Client: What chemical problem does this site on the bacterial plasmid partition protein pose?

Consultant: Its helices and loops mix aromatic and aliphatic side chains with charged ones. A binder has to cover the oily surface while leaving polar groups with partners or access to water. All structures and binding effects here are computed estimates, untested by experiment.

Client: The target sequence is: MLKSIAFHILKGGVGKTTLSGNIAYKISQTAKTIIIDCDIQANTSNWFLKEKADYELADCLQGIPLGNAIKKIKDNLYIIPTKSKDSLLKNYAETKLFQEPFIFEDLNTELQKLGFEYAIYDLSPSISQLERCILLAINEVITPITPEYFSFDGIELFYNELQKINKSYRKNIKYNKIIINLINKSFETHKQYLNILQDLKKYNIYKVGQDRKIADSQKYNQTIYEYYPKSTTIEELNKIANDIIGA

The starting design, a 65-residue minibinder, is: SLTPSEQVTNMILRLISTHAKLLGMIKSGKVSEESKKTMREITEILLAVMFKLNALVKRLEKEEQ

Each round mutates the template, meaning the leading design at that point. Gain, loss or no change from Leu2Val?

Consultant: No real change is predicted, so the template stays. The binder's Leu2 lies in a loop and only grazes the target's Lys202. The shorter valine loses that touch, which apparently matters little.

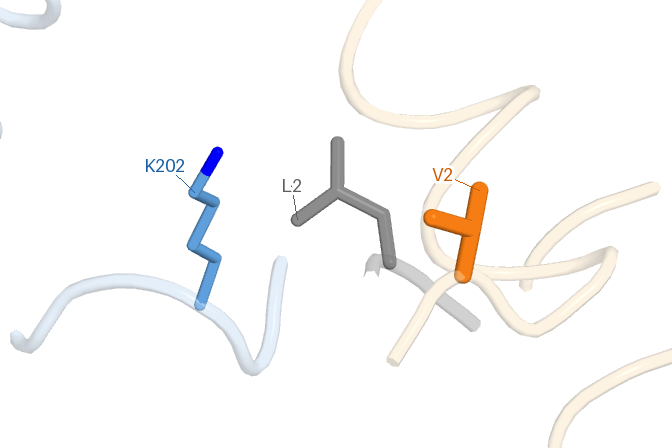
Leu2Val near target Lys202, with the old side chain gray, the new one orange and target residues blue. These views use one predicted model apiece and draw its polar contacts as dashes; some don't hold up in repeat predictions, and the text doesn't count them.

Client: Which direction does binding move with Leu2Met?

Consultant: It stays about flat in the prediction. Methionine brushes Lys202 as lightly as leucine does, and the template keeps Leu2.

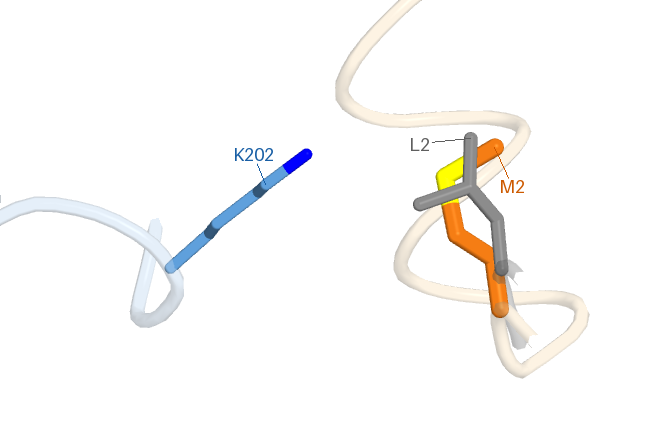
Leu2Met beside target Lys202.

Client: Does Ile16Lys strengthen the binder's hold on the target?

Consultant: No, predicted binding gets much weaker. Ile16, on the binder's first helix, nestles against the target's Phe150, Tyr193 and Leu197. Lysine yields no reliable bound arrangement, plausibly because burying a charge among those side chains is costly.

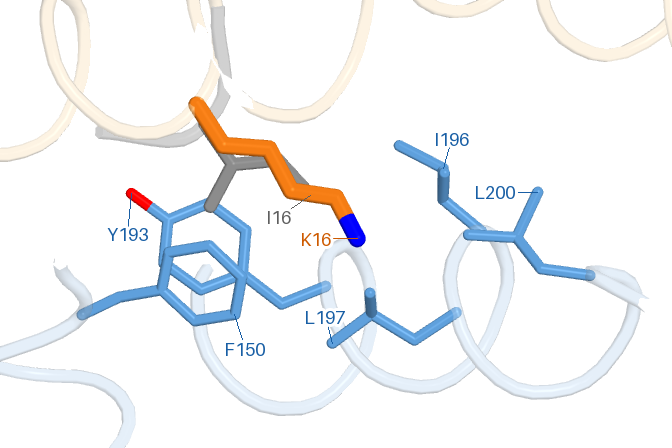
Ile16Lys overlaid on the earlier design's pose, with target Phe150, Tyr193 and Leu197.

Client: Gain, loss or no change from Ile16Leu + Met50Lys?

Consultant: A large predicted loss. The pair reshapes position 16 and puts a charge on the second helix, where Met50 rests against the target's Ile196. Either could disturb the hydrophobic fit, but the variant's placement is too uncertain to say which.

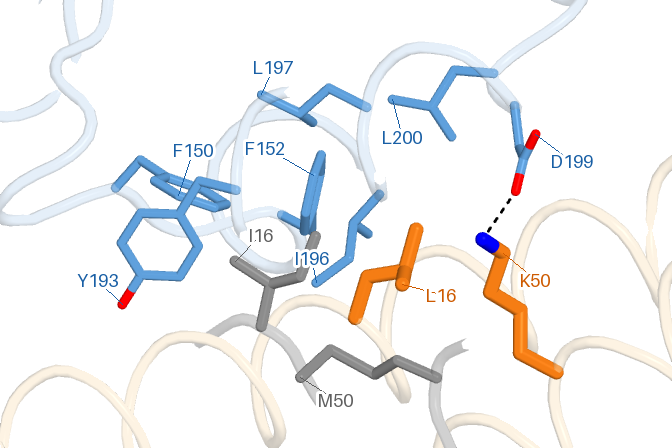
Ile16Leu + Met50Lys with target Phe150, Tyr193, Ile196 and Leu197.

Client: Which way does binding move with Phe51Leu?

Consultant: Hardly anywhere, by the modelling. Both side chains lean on the target's Ile196 from the second helix, so this contact seems not to need a ring. Phe51 stays.

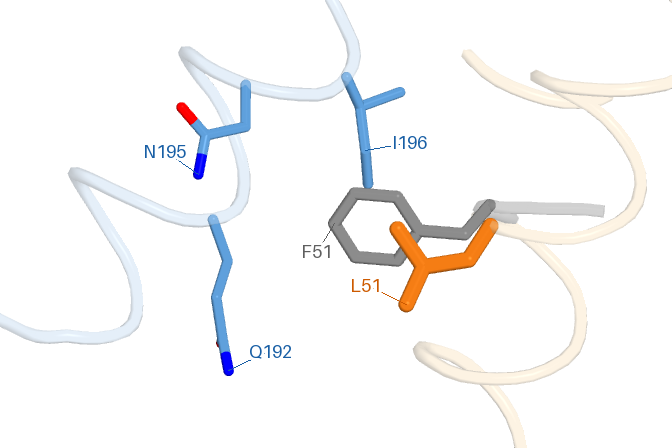
Phe51Leu with target Gln192, Asn195 and Ile196.

Client: Does Ile16His strengthen binding?

Consultant: No, binding is expected to weaken sharply. Isoleucine's contacts with the target's Phe150, Tyr193 and Leu197 give way to an uncertain pose. Histidine can be neutral, but its flat, polar ring probably suits this oily recess poorly.

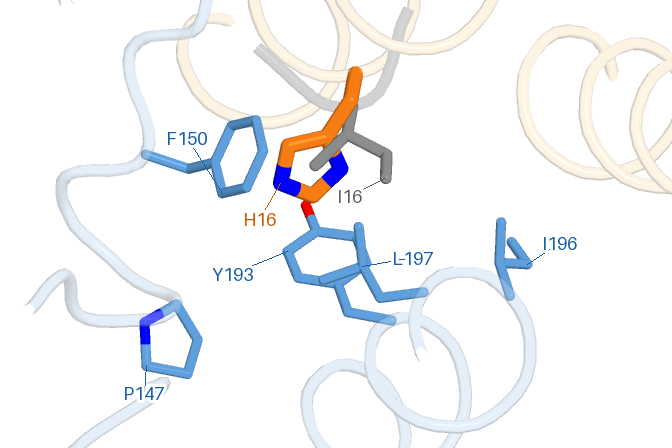
Ile16His overlaid on the earlier design's pose, with target Phe150, Tyr193 and Leu197.

Client: Gain, loss or no change from Leu47Phe?

Consultant: Essentially no predicted change. Leu47, on the second helix, meets the target's Gln192, while phenylalanine also reaches Thr189, Tyr193 and Ile196. The binder's Arg14 adds a salt bridge to the target's Asp153. The contacts don't explain why this brings no benefit, and the template keeps Leu47.

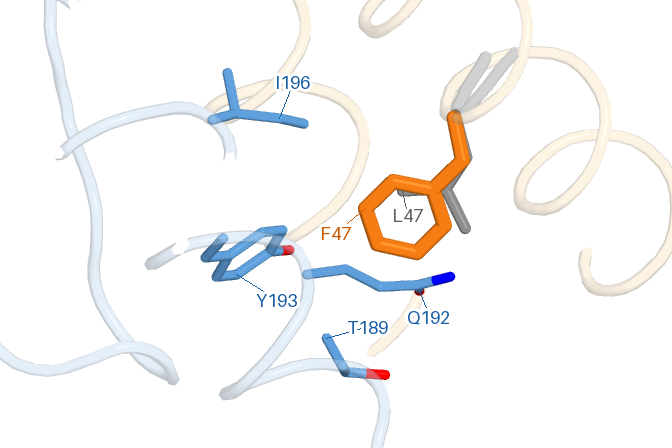
Leu47Phe with target Thr189, Gln192, Tyr193 and Ile196.

Client: Which direction does binding take with Leu13Met?

Consultant: Strongly upward in the prediction, making this the new template. Leu13, on the first helix, contacts the target's Phe150 and Phe152. Methionine keeps both and extends to Leu197 and Tyr203, so its long, flexible chain probably fills the space better.

Nearby, the binder's Thr9 settles against the target's Lys202 and Tyr203, and its Asn10 hydrogen-bonds to Tyr203. The binder's Asn54 gives up a hydrogen bond to the target's Asp199.

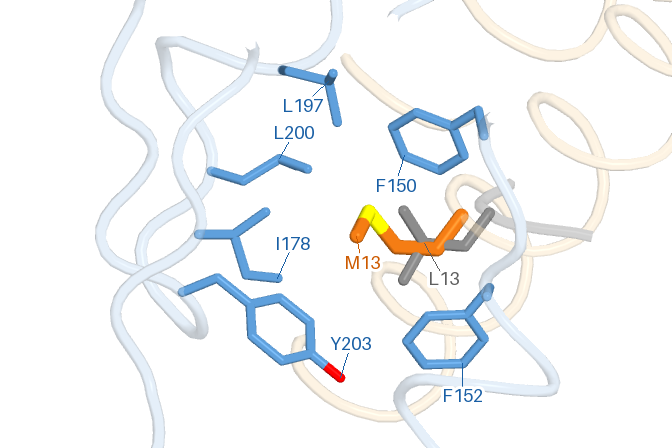
Leu13Met with target Phe150, Phe152, Leu197 and Tyr203.

Client: Does Asn10Asp strengthen the hold?

Consultant: Yes, predicted binding improves, and Asp10 joins Met13 in the template. Aspartate preserves asparagine's contact with the target's Phe152 and hydrogen bond to Tyr203, and adds a salt bridge to Lys202. A complementary charge in nearly the same shape is the likely advantage. On the second helix, Val57 now meets the target's Leu200, and Glu61 hydrogen-bonds to the backbone of its Lys201.

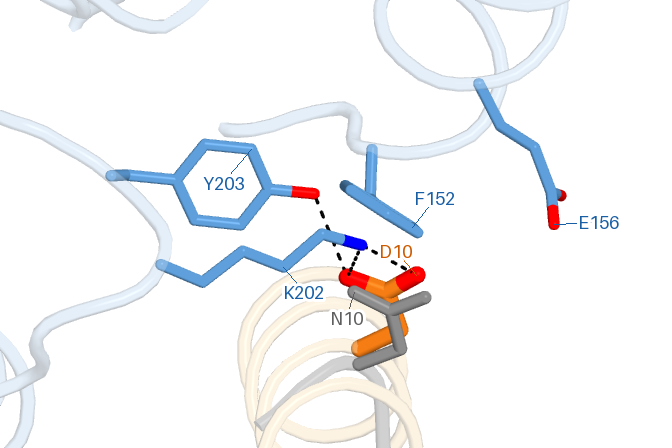
Asn10Asp with target Phe152, Lys202 and Tyr203.

Client: Gain, loss or no change from Glu44Lys?

Consultant: No appreciable change is expected. Neither residue at this second-helix position makes lasting contact with the target, which probably explains why reversing the charge does so little. Glu44 stays.

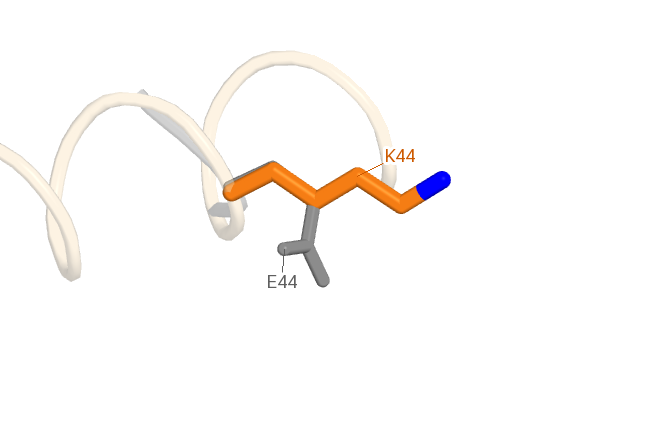
Glu44Lys, with no target residue near enough to draw.

Client: Which way does binding go with Ile16Arg?

Consultant: Steeply downward, by the modelling, with no dependable placement of the binder. Arginine brings bulk and charge where isoleucine lies against the target's Phe150, Tyr193 and Leu197. Along with lysine and histidine, it suggests that this recess tolerates polar groups badly.

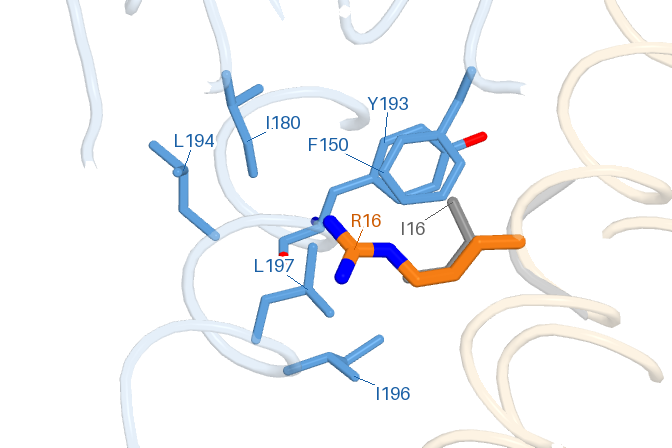
Ile16Arg overlaid on the earlier design's pose, with target Phe150, Tyr193 and Leu197.

Client: Does Glu61Lys strengthen binding?

Consultant: No, predicted binding falls heavily. Glu61, near the end of the second helix, lies against the target's Lys201 and hydrogen-bonds to its backbone. Lysine cannot accept that bond and may be repelled by Lys201 and Lys202, although no trustworthy pose emerges to confirm this.

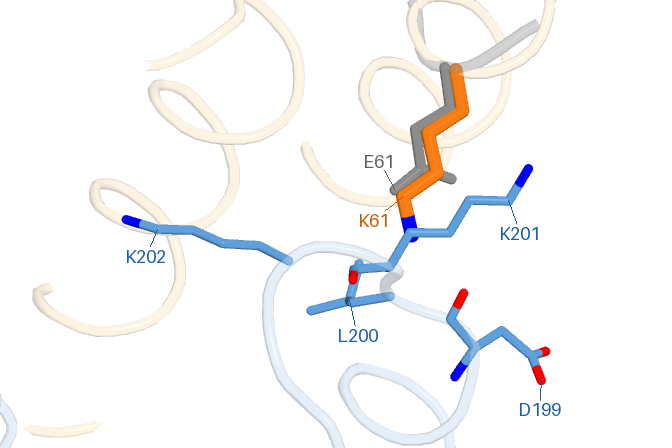
Glu61Lys overlaid on the earlier design's pose, with target Lys201 and Lys202.

Client: Gain, loss or no change from Met13Ala + Ile16Met?

Consultant: A large computed loss, and the binder's position becomes uncertain. Alanine is probably too short to replace Met13 against the target's Phe150, Phe152 and Tyr203, while methionine removes Ile16's branched shape. Their separate effects are unknown.

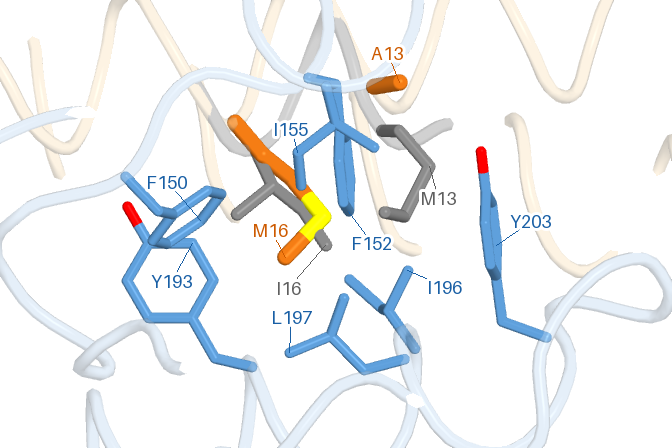
Met13Ala + Ile16Met with target Phe150, Phe152, Tyr193, Leu197 and Tyr203.

Client: Which direction does binding move with Glu6Asp + Ile16Leu?

Consultant: Far downward in the prediction. Asp6, on the first helix, still touches the target's Lys202, and Leu16 keeps isoleucine's partners while adding Ile196. The binder's Met13 gains contact with Leu197, but its Asn54 loses a hydrogen bond to the backbone of Ile196. These shifts hardly explain such a drop. Both leucine variants at position 16 fare badly, hinting that shape matters, though neither tests leucine alone.

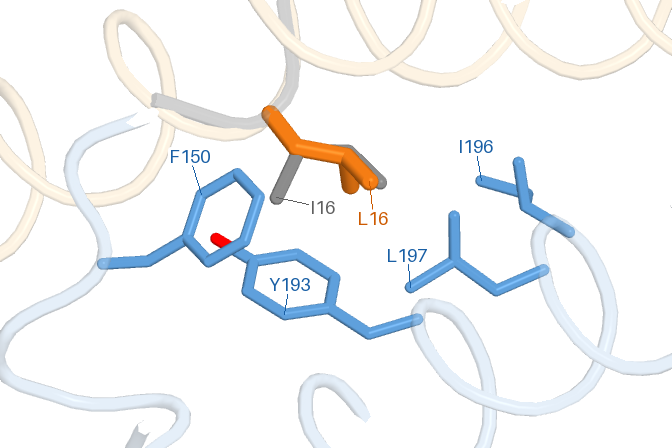
Ile16Leu with target Phe150, Tyr193, Ile196 and Leu197.

Client: Does Phe51Tyr + Asn54Lys strengthen the hold?

Consultant: Yes, modelled binding strengthens, and both mutations enter the template. Tyr51 rests on the target's Ile196 as phenylalanine does. Where Asn54 bonds to the backbone of Ile196, Lys54 lays its chain along Ile196 and Leu200 and hydrogen-bonds to the backbone of Asn195 and Gln198. The binder's Lys58 also gains a bond to the backbone of the target's Asp199.

Lysine's hydrocarbon stem and charged tip seem well suited to oily surface bordered by carbonyls, but neither mutation is tested alone, so the gain belongs to the pair.

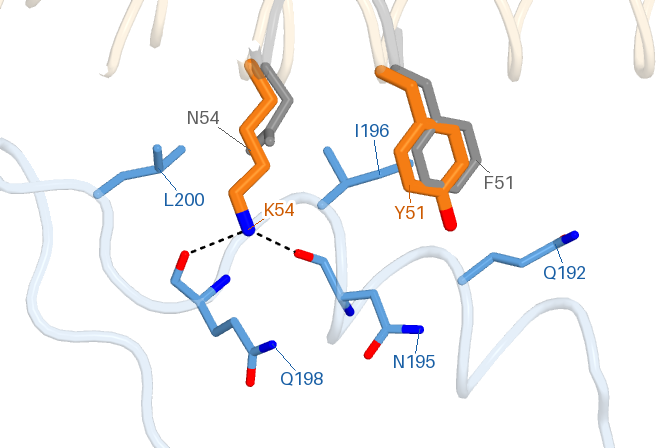
Phe51Tyr + Asn54Lys with target Asn195, Ile196, Gln198 and Leu200.

Client: Gain, loss or no change from Thr9Ile + Met13Leu?

Consultant: A predicted loss. Ile9 keeps threonine's contacts with the target's Lys202 and Tyr203 and adds Leu200, while Leu13 touches the same residues as methionine. The contacts alone offer no explanation. Reversing the earlier favorable mutation at position 13 is a plausible cause, but Ile9 may contribute.

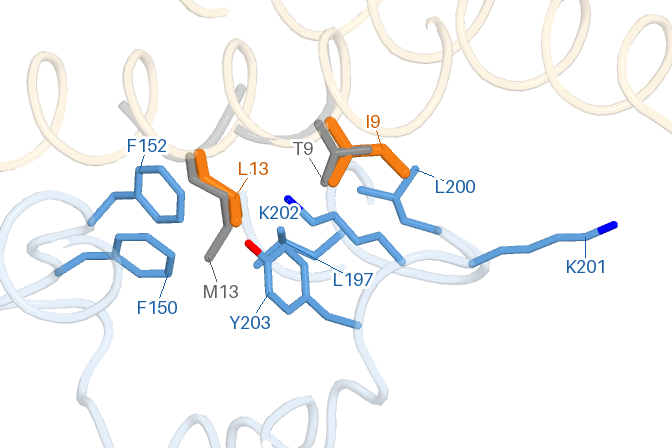
Thr9Ile + Met13Leu with target Phe150, Phe152, Leu200, Lys202 and Tyr203.

Client: Which way does binding move with Asp10Ser + Val57Ile?

Consultant: Sharply downward, as computed. Ser10 still meets the target's Phe152 but loses the salt bridge to Lys202 and the hydrogen bond to Tyr203. Ile57, though larger than valine, only skims the target's Leu200. The binder's Thr9, Lys54 and Lys58 also lose contacts along that loop, suggesting that the pair loosens this whole edge.

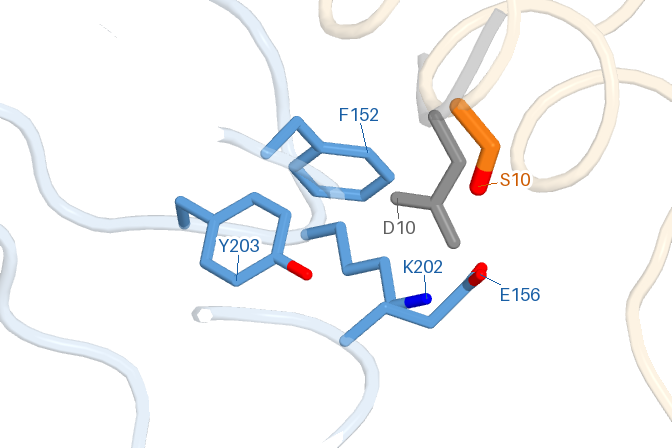
Asp10Ser with target Phe152, Lys202 and Tyr203.

Client: Does His19Ile strengthen binding?

Consultant: No, it is expected to weaken greatly. His19, on the first helix, both rests against the target's Tyr193 and hydrogen-bonds to it. Isoleucine offers neither a ring nor a polar group, which may be why no convincing bound arrangement appears.

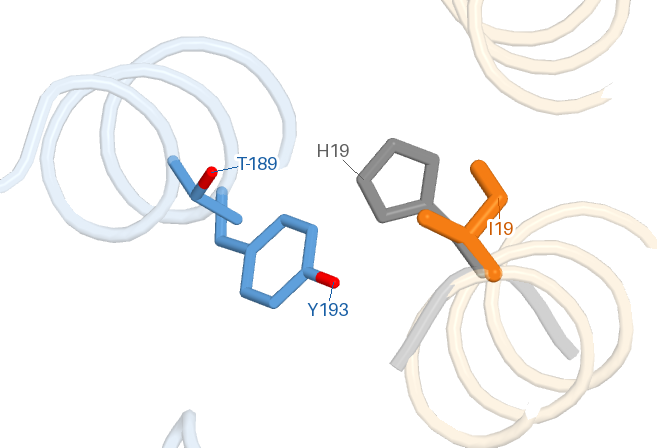
His19Ile overlaid on the earlier design's pose, with target Thr189 and Tyr193.

Client: Which design leads overall?

Consultant: The template carrying Asn10Asp + Leu13Met + Phe51Tyr + Asn54Lys. It is predicted to bind far better than the start, with a confidently modelled interface.

Its sequence is: SLTPSEQVTDMIMRLISTHAKLLGMIKSGKVSEESKKTMREITEILLAVMYKLKALVKRLEKEEQ

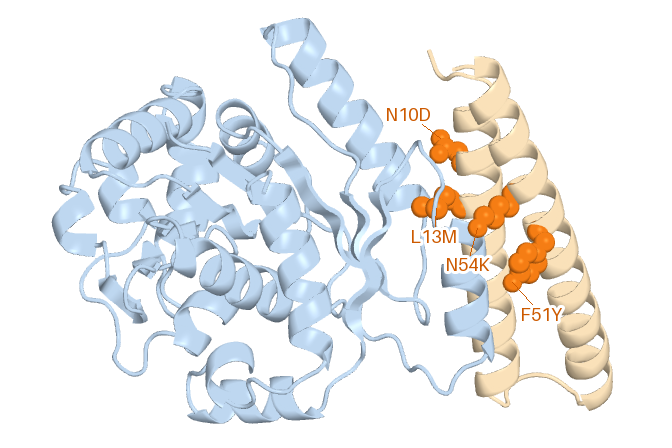
The final complex, with the target pale blue, the binder pale orange and side chains that differ from the start as orange spheres.

Client: What does this target want from a binder?

Consultant: The predictions favor a closely fitted hydrophobic center on the first helix, with branched Ile16 against the target's Phe150, Tyr193 and Leu197, and flexible Met13 reaching from Phe150 and Phe152 to Tyr203.

Around it they favor matched polar groups: Asp10 for the target's Lys202 and Tyr203, His19 for Tyr193, and Glu61 for the backbone of Lys201. The binder's Arg14, Ser17 and Lys27 also make polar contacts in the final model, though no round varies them. On the second helix, the favored design covers the target's Ile196 and Leu200 with Met50, Tyr51, Lys54 and Val57, with Lys54 also bonding to the target's backbone.

Binder positions 2, 44, 47 and 51 tolerate the substitutions tried, and touching more target residues does not by itself improve predicted binding. The predictions argue against charged or polar residues at 16, a positive charge at 61 and a purely aliphatic side chain at 19. Less certainly, since the evidence comes from paired mutations, they discourage leucine or methionine at 16, shrinking Met13, charging position 50 and removing the carboxylate at 10.